# Reading a Designed Interface on A-type ATP Synthase Subunit E

The target is subunit E of an archaeal A-type ATP synthase, part of the stalk that helps hold the enzyme together. Everything here, structures and outcomes alike, is computed; nothing has been measured.

Target sequence: MNGVDKIIERIKKESGAKVKEIMDNANNEAENIRKRNEKETGKMIEKIRQAYENDAETVKNTILSGAKIESKRIQLQVREDIINECFIRAEKNLANMDGGVYEKFLDRIIREGVDVVGENTVMRCAEKDITVVKKIASSLNAGIDKNFLNTTRGVIIESKDGKIRVDNTFDGILSRNKESVRKEVAEILFGE

Starting design, 64 residues: MSEIREKLMSINPETIEKAAEYVLLLFLSGDFGGKLSKEVAEALEEMISNRKEFRENFREVFDL

The binder is a bundle of three helices resting on a mostly helical face of the target. Its helix 2 runs through the middle. There V23 packs against target F87, A90 and V181, while F27 and F32 reach target I173. E17 pairs its negative charge with target R89. Helix 1 covers one edge, with R5 forming a salt bridge to target D81. Helix 3 covers another, where F54, F58 and F62 lie along target residues such as Q75, V78 and F190.

Each step below changes the parent sequence, meaning the best design so far. Try to guess each answer before reading on.

## Step 1: R51S

R51 sits on helix 3 of the starting design, the first parent sequence. Its long, positive side chain makes only light contact with target E187 and I188. Does R51S make this binder a better binder?

Yes, the prediction is that it does, and S51 joins the parent sequence. The small serine packs on target I188 and its side chain hydrogen-bonds to that residue's backbone. A short polar group may simply fit this spot better than a long one that found little to hold.

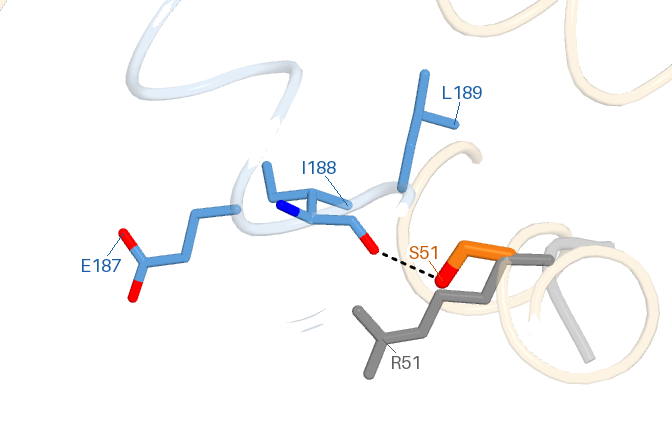
Close-up of R51S, with the old side chain in gray, the new one in orange, and target residues E187, I188 and L189 in blue. In every panel, a dashed line is a polar contact in that particular model; the text counts only contacts that most of the models share.

## Step 2: Y22F + F27S + M47F

On helix 2, Y22 packs on target E184 and hydrogen-bonds to it, while F27 packs on target I173 and L174 and makes a backbone hydrogen bond to R108. On helix 3, M47 packs on target I188. Better, worse or a tie: which tag suits Y22F + F27S + M47F?

Better, by prediction, and all three changes carry forward. F22 keeps E184 and adds V185, and F47 now spans target V185, I188 and L189. S27 has only light contacts left. The broad, greasy ring of F47 probably suits its hydrophobic neighbors, but the three changes came together, so none can claim the gain.

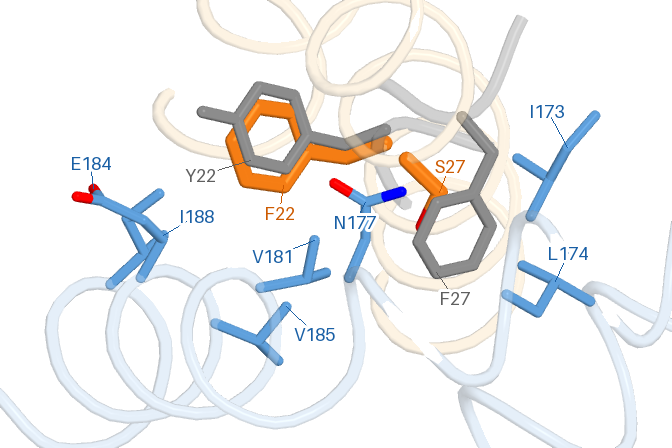
Close-up of Y22F and F27S, the old binder laid onto the new pose, with target residues including I173, L174, E184, V185 and I188.

## Step 3: L24F + S27Q + L28F + F58M

Three of these positions are on helix 2: L24 packs on target L94, L28 packs on F105, and S27 grazes I173, L174, N177 and V181. On helix 3, F58 packs on target Q75, R79 and F190. If L24F + S27Q + L28F + F58M were adopted, would it be worth keeping for binding?

No, predicted binding falls a long way, and the parent sequence stands. The model can't place this variant reliably, so there are no new contacts to read. Four side chains changed size or shape at once, which leaves the cause open.

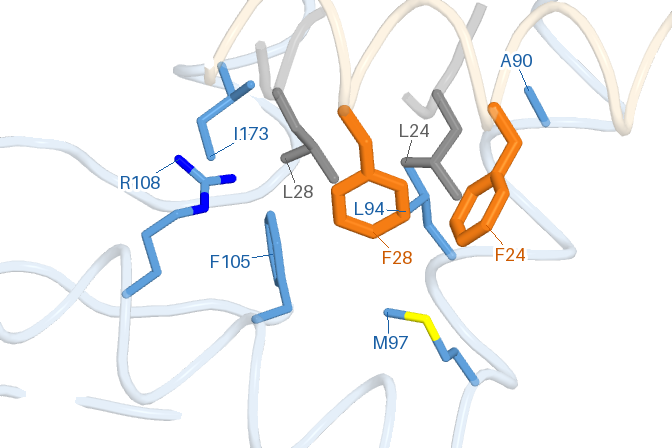
Close-up of L24F and L28F, with target residues including A90, L94, M97, F105 and R108.

## Step 4: L8I + L26F + I48L + F58H

L8, on helix 1, lightly touches target V78 and I82. L26, on helix 2, packs on V181 and E184. On helix 3, I48 packs on I188, and F58 lies on Q75, R79 and F190. Does L8I + L26F + I48L + F58H make a better binder?

No, a much worse one is predicted, and none of it is kept. The variant's position on the target is too uncertain to list contacts. Histidine is more polar than phenylalanine and may suit target F190 less well, though three other changes share the blame.

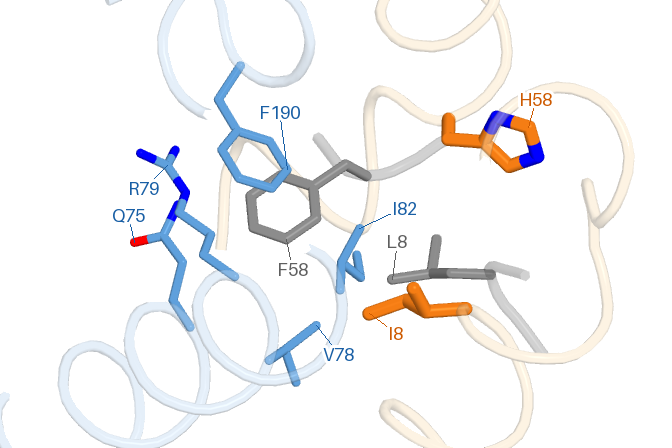
Close-up of L8I and F58H, with target residues Q75, V78, R79, I82 and F190.

## Step 5: A19V

A19 is a small residue on helix 2, packed on target C86. Here it changes alone. Tag the A19V variant: better, worse or a tie?

Worse, and by a large predicted margin; A19 stays. Oddly, V19 gains contacts, reaching target V185 and L189 as well as C86, while nearby F22 loses its packing on E184. The contacts don't fully explain so large a drop. Perhaps the added bulk crowds a spot that suits a small side chain.

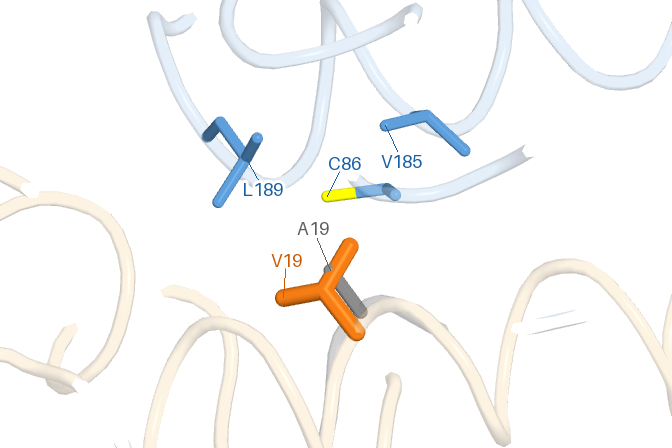
Close-up of A19V, with target residues C86, V185 and L189.

## Step 6: R5F + I16W + L36T + R55M

R5, on helix 1, packs on target D81 and forms a salt bridge with E85. I16, on helix 2, packs on R89. On helix 3, L36 has no steady contact, while R55 packs on L189 and F190 and its side chain hydrogen-bonds to the backbone of I188. Would R5F + I16W + L36T + R55M be worth keeping for binding?

No, binding is expected to decline sharply, so the parent sequence is unchanged. No trustworthy arrangement emerges to show what the new residues touch. One likely cost is the loss of R5's positive charge beside two acidic target residues, but the set can't prove it.

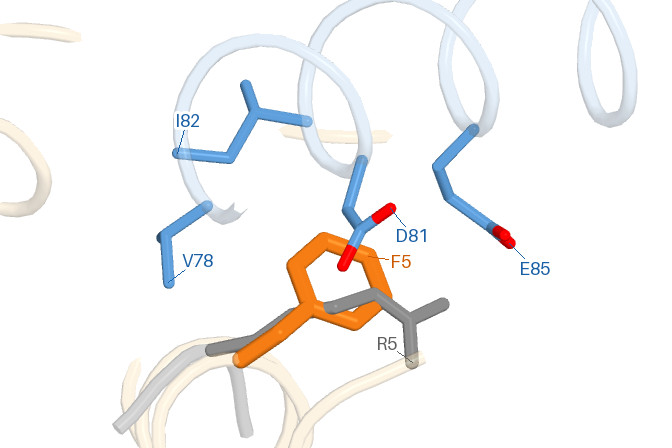
Close-up of R5F, with target residues V78, D81, I82 and E85.

## Step 7: R5Y + I16D + E21F

R5 again starts with its salt bridge to target E85, and I16 with its packing on R89. E21, also on helix 2, only brushes target N93. Does R5Y + I16D + E21F make this a better binder?

No, it is predicted to be far worse, and the parent sequence holds. Once more the modelled complex is too unsure to give contacts. Tyrosine, like phenylalanine, carries no positive charge to answer D81 and E85, which may matter here, though the three changes can't be separated.

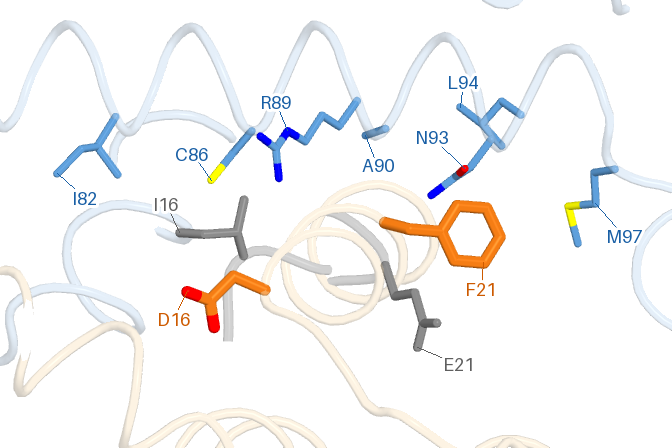
Close-up of I16D and E21F, with target residues including C86, R89, A90, N93 and L94.

## Step 8: E6R + E21N + F58W + F62V

E6, on helix 1, has no steady contact, and E21 barely meets target N93. On helix 3, F58 packs on Q75, R79 and F190, and F62 on I74, Q75 and V78. Which tag fits E6R + E21N + F58W + F62V: better, worse or a tie?

Better, the prediction says, and all four changes are carried forward. W58 keeps the same three target neighbors, while V62 holds only Q75. R6 and N21 have no steady contact. Tryptophan's larger aromatic surface may help, but the listed contacts don't single out a cause.

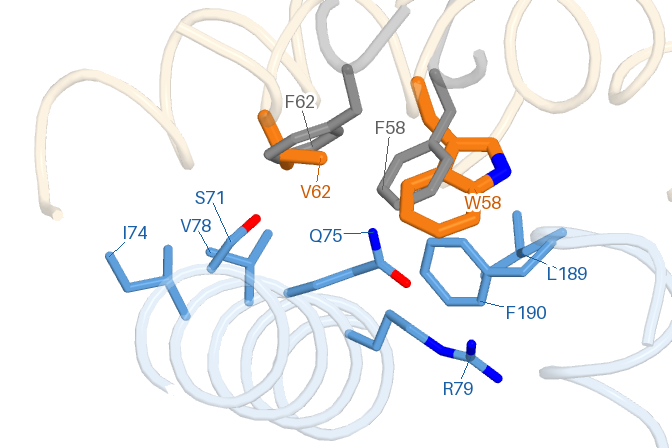
Close-up of F58W and F62V, with target residues including I74, Q75, V78, R79 and F190.

## Step 9: V23A + L24I + F54Y + V62F

On helix 2, V23 packs on target F87, A90 and V181, and L24 on N93, L94, M97 and F170. On helix 3, F54 packs on L189 and F190, and V62 on Q75. If V23A + L24I + F54Y + V62F were adopted, would binding gain from it?

No, a large loss is predicted, and the parent sequence stays. The binder shifts on the target: A23 keeps only F87, I24 holds A90 and L94, and Y54 and F62 lose steady contact. K5 has not yet entered the picture; R5 is still here, and its salt bridge with E85 goes too. The smaller A23 probably fills less space, but the shift blurs any single cause.

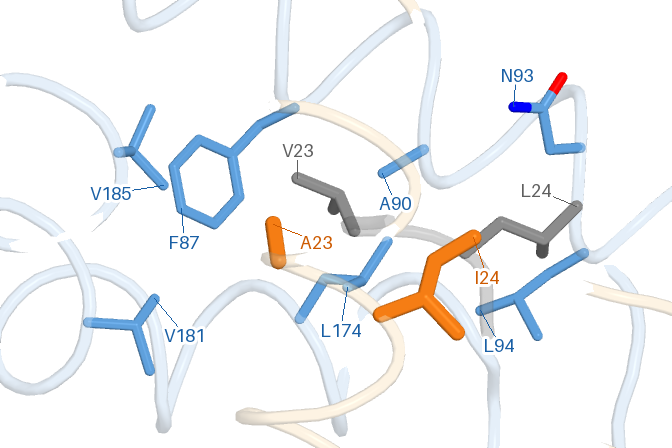
Close-up of V23A and L24I, with target residues including F87, A90, L94, L174 and V181.

## Step 10: M1W + M9V + L28I + R55W

M1, in the opening loop, packs on target Q77, and M9, on helix 1, on I82 and E85. L28, on helix 2, packs on M97 and F105 and makes a backbone hydrogen bond to R108. R55, on helix 3, packs on L189. Does M1W + M9V + L28I + R55W make a better binder?

No, a far worse one by prediction, and nothing is adopted. The model settles on no dependable pose, so the new contacts are unknown. The changes touch all three helices and the loop, and the result can't be traced to any one of them.

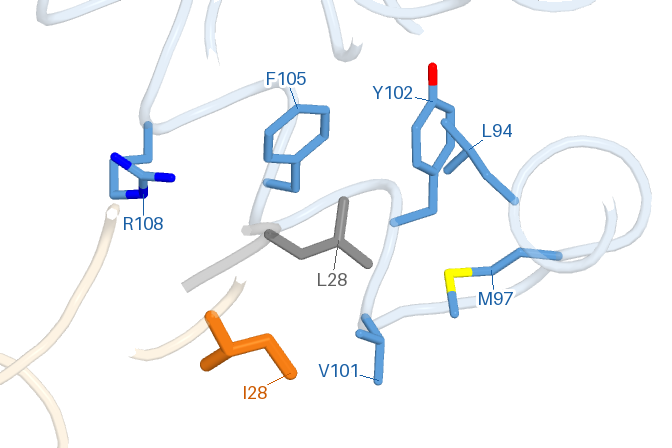
Close-up of L28I, the variant laid onto the earlier design's pose, with target residues including L94, M97, F105 and R108.

## Step 11: R5K + L24I + L28F + L36F

R5 holds its salt bridge to target E85. L24 packs on N93, L94, M97 and F170; L28 packs on M97 and F105, with its backbone bonded to R108. L36 has no steady contact. Tag R5K + L24I + L28F + L36F: better, worse or a tie?

Better, as predicted, and all four changes enter the parent sequence. K5 keeps the salt bridge, and I24 packs on A90 and L94. F28 reaches L94, F105, I109, F170 and I173, while F36 gains F105 and R108. The added aromatic surface likely suits this greasy patch, though credit belongs to the set.

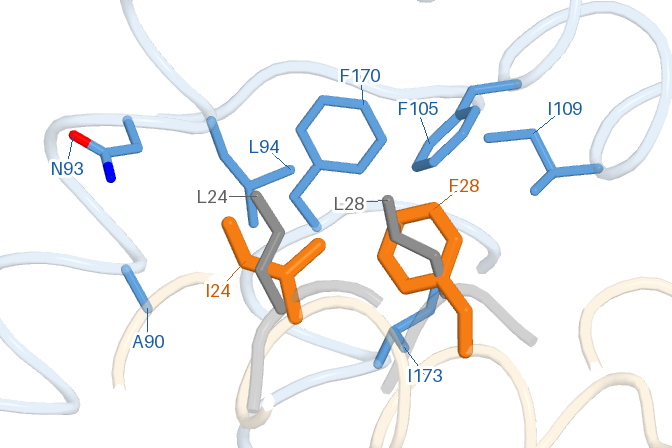
Close-up of L24I and L28F, the old binder laid onto the new pose, with target residues including L94, F105, I109, F170 and I173.

## Step 12: I4K + V23A + R55Q

I4, on helix 1, grazes target I74 and V78. V23 packs on F87, A90 and V181, and R55 lightly touches I188 and L189. Would I4K + V23A + R55Q be worth keeping for binding?

No, binding is predicted to weaken, and the parent sequence remains. K4 hydrogen-bonds to target S71, and Q55's side chain bonds to the backbone of I188, yet A23 has only faint contacts left. Alanine's smaller side chain probably fills less of the space V23 occupied, and M1 also loses Q77 and V78.

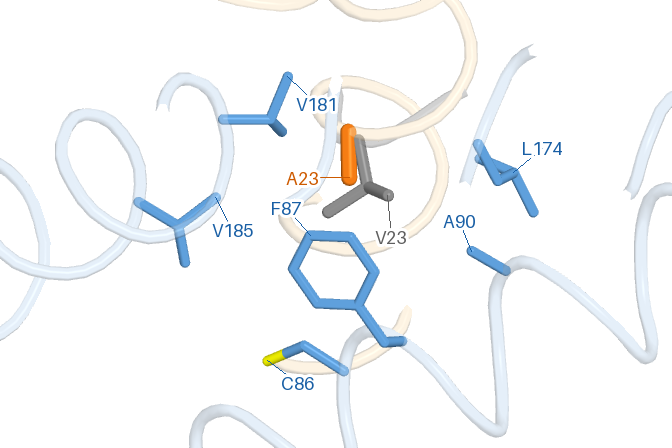
Close-up of V23A, here made with I4K and R55Q, with target residues including F87, A90, L174 and V181.

## Step 13: V23A + K35S + R55Q

V23 and R55 start as before. K35, on helix 3, forms a salt bridge with target E112 and a backbone hydrogen bond to R108. Does V23A + K35S + R55Q make this binder better?

No, the prediction is for a worse one, and no change is kept. S35 still hydrogen-bonds to E112 and R108, but the salt bridge is gone because serine has no charge. A23 again touches its surroundings only weakly, while Q55 gains its bond to the I188 backbone. Either loss could contribute.

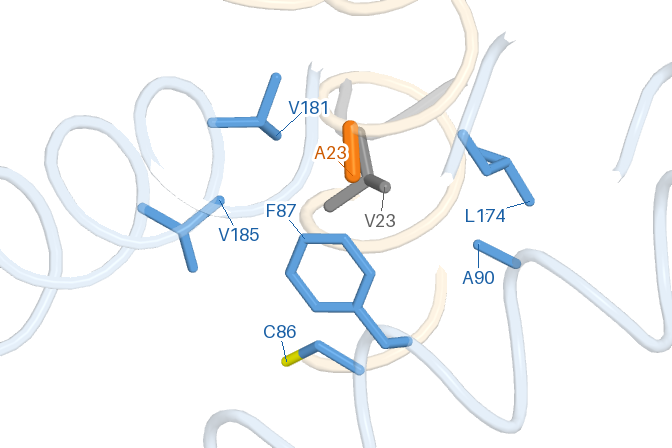
Close-up of V23A, here made with K35S and R55Q, with target residues including F87, A90, V181 and V185.

## Step 14: V23A + G30L + R55Q

G30, on helix 2, sits lightly against target N177; V23 and R55 have their usual contacts. Which tag suits V23A + G30L + R55Q: better, worse or a tie?

Worse, on the model's account, so the parent sequence stands. L30 does pack on N177, and Q55 again bonds to the I188 backbone. A23, however, barely meets V181 and V185. Its reduced size is a plausible reason, but R55Q travels with it here too.

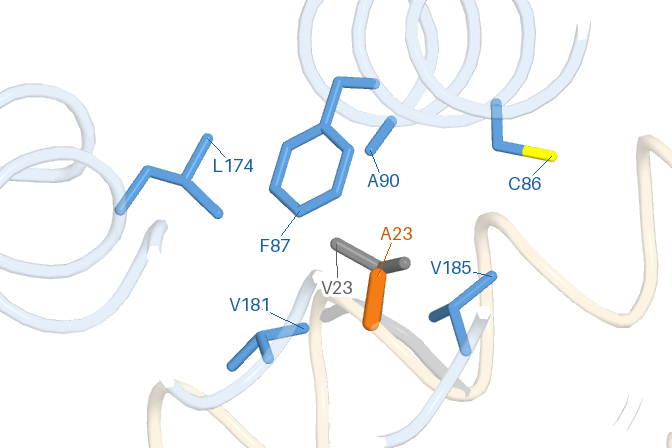
Close-up of V23A, here made with G30L and R55Q, with target residues including C86, F87, A90 and V181.

## Step 15: K5E + L8N + L25K + F28Y

K5 forms its salt bridge with target E85, and L8 packs on V78 and I82. On helix 2, L25 packs on F105, and F28 on L94, F105, I109, F170 and I173. If K5E + L8N + L25K + F28Y were adopted, would it help binding?

No, predicted binding drops heavily, and the parent sequence is kept. No reliable pose is available for comparison. E5 would put a negative charge near target E85, where like charges should repel, but three other changes came with it.

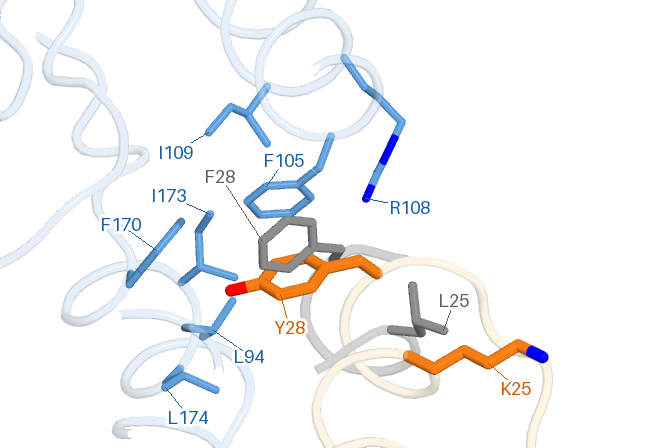
Close-up of L25K and F28Y, with target residues including L94, F105, I109, F170 and I173.

## The design that results

The best design is the parent sequence left by step 11, predicted to bind far better than the starting design.

Final design: MSEIKRKLMSINPETIEKAANFVILLSFSGDFGGKFSKEVAEALEEFISNSKEFRENWREVVDL

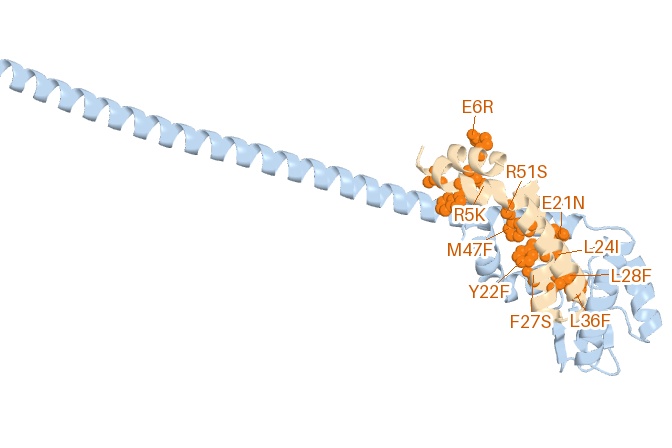
The whole final complex, with the target in pale blue, the binder in pale orange, and side chains that differ from the start as orange spheres.

## What this target wants from a binder

The predictions favor a greasy helix 2 at the center. V23 fits among target F87, A90 and V181, and every set containing V23A did worse, though never alone. Position 28 favors phenylalanine against F105, I109, F170 and I173; it also appeared in one losing set, so its company matters. Position 19 favors a small residue, the clearest warning here because A19V was tested by itself.

Helix 3 favors aromatic side chains: F47 over V185, I188 and L189, F54 near F190, and W58 over Q75, R79 and F190. Methionine and histidine at position 58 appeared only in losing sets. Position 62 is less settled, since valine came with a gain but phenylalanine served earlier parents.

At the edges, charge should answer charge. Position 5 favors lysine or arginine near E85; phenylalanine, tyrosine and glutamate there all came in losing sets. K35 matches E112, while E17 and E39 match R89 and R108, though neither glutamate was varied.

What to avoid, then, is added bulk at position 19, a lost positive charge at position 5, and a trimmed side chain at position 23. A new hydrogen bond alone is no guarantee: Q55 gained one three times, each time in a set predicted to be worse.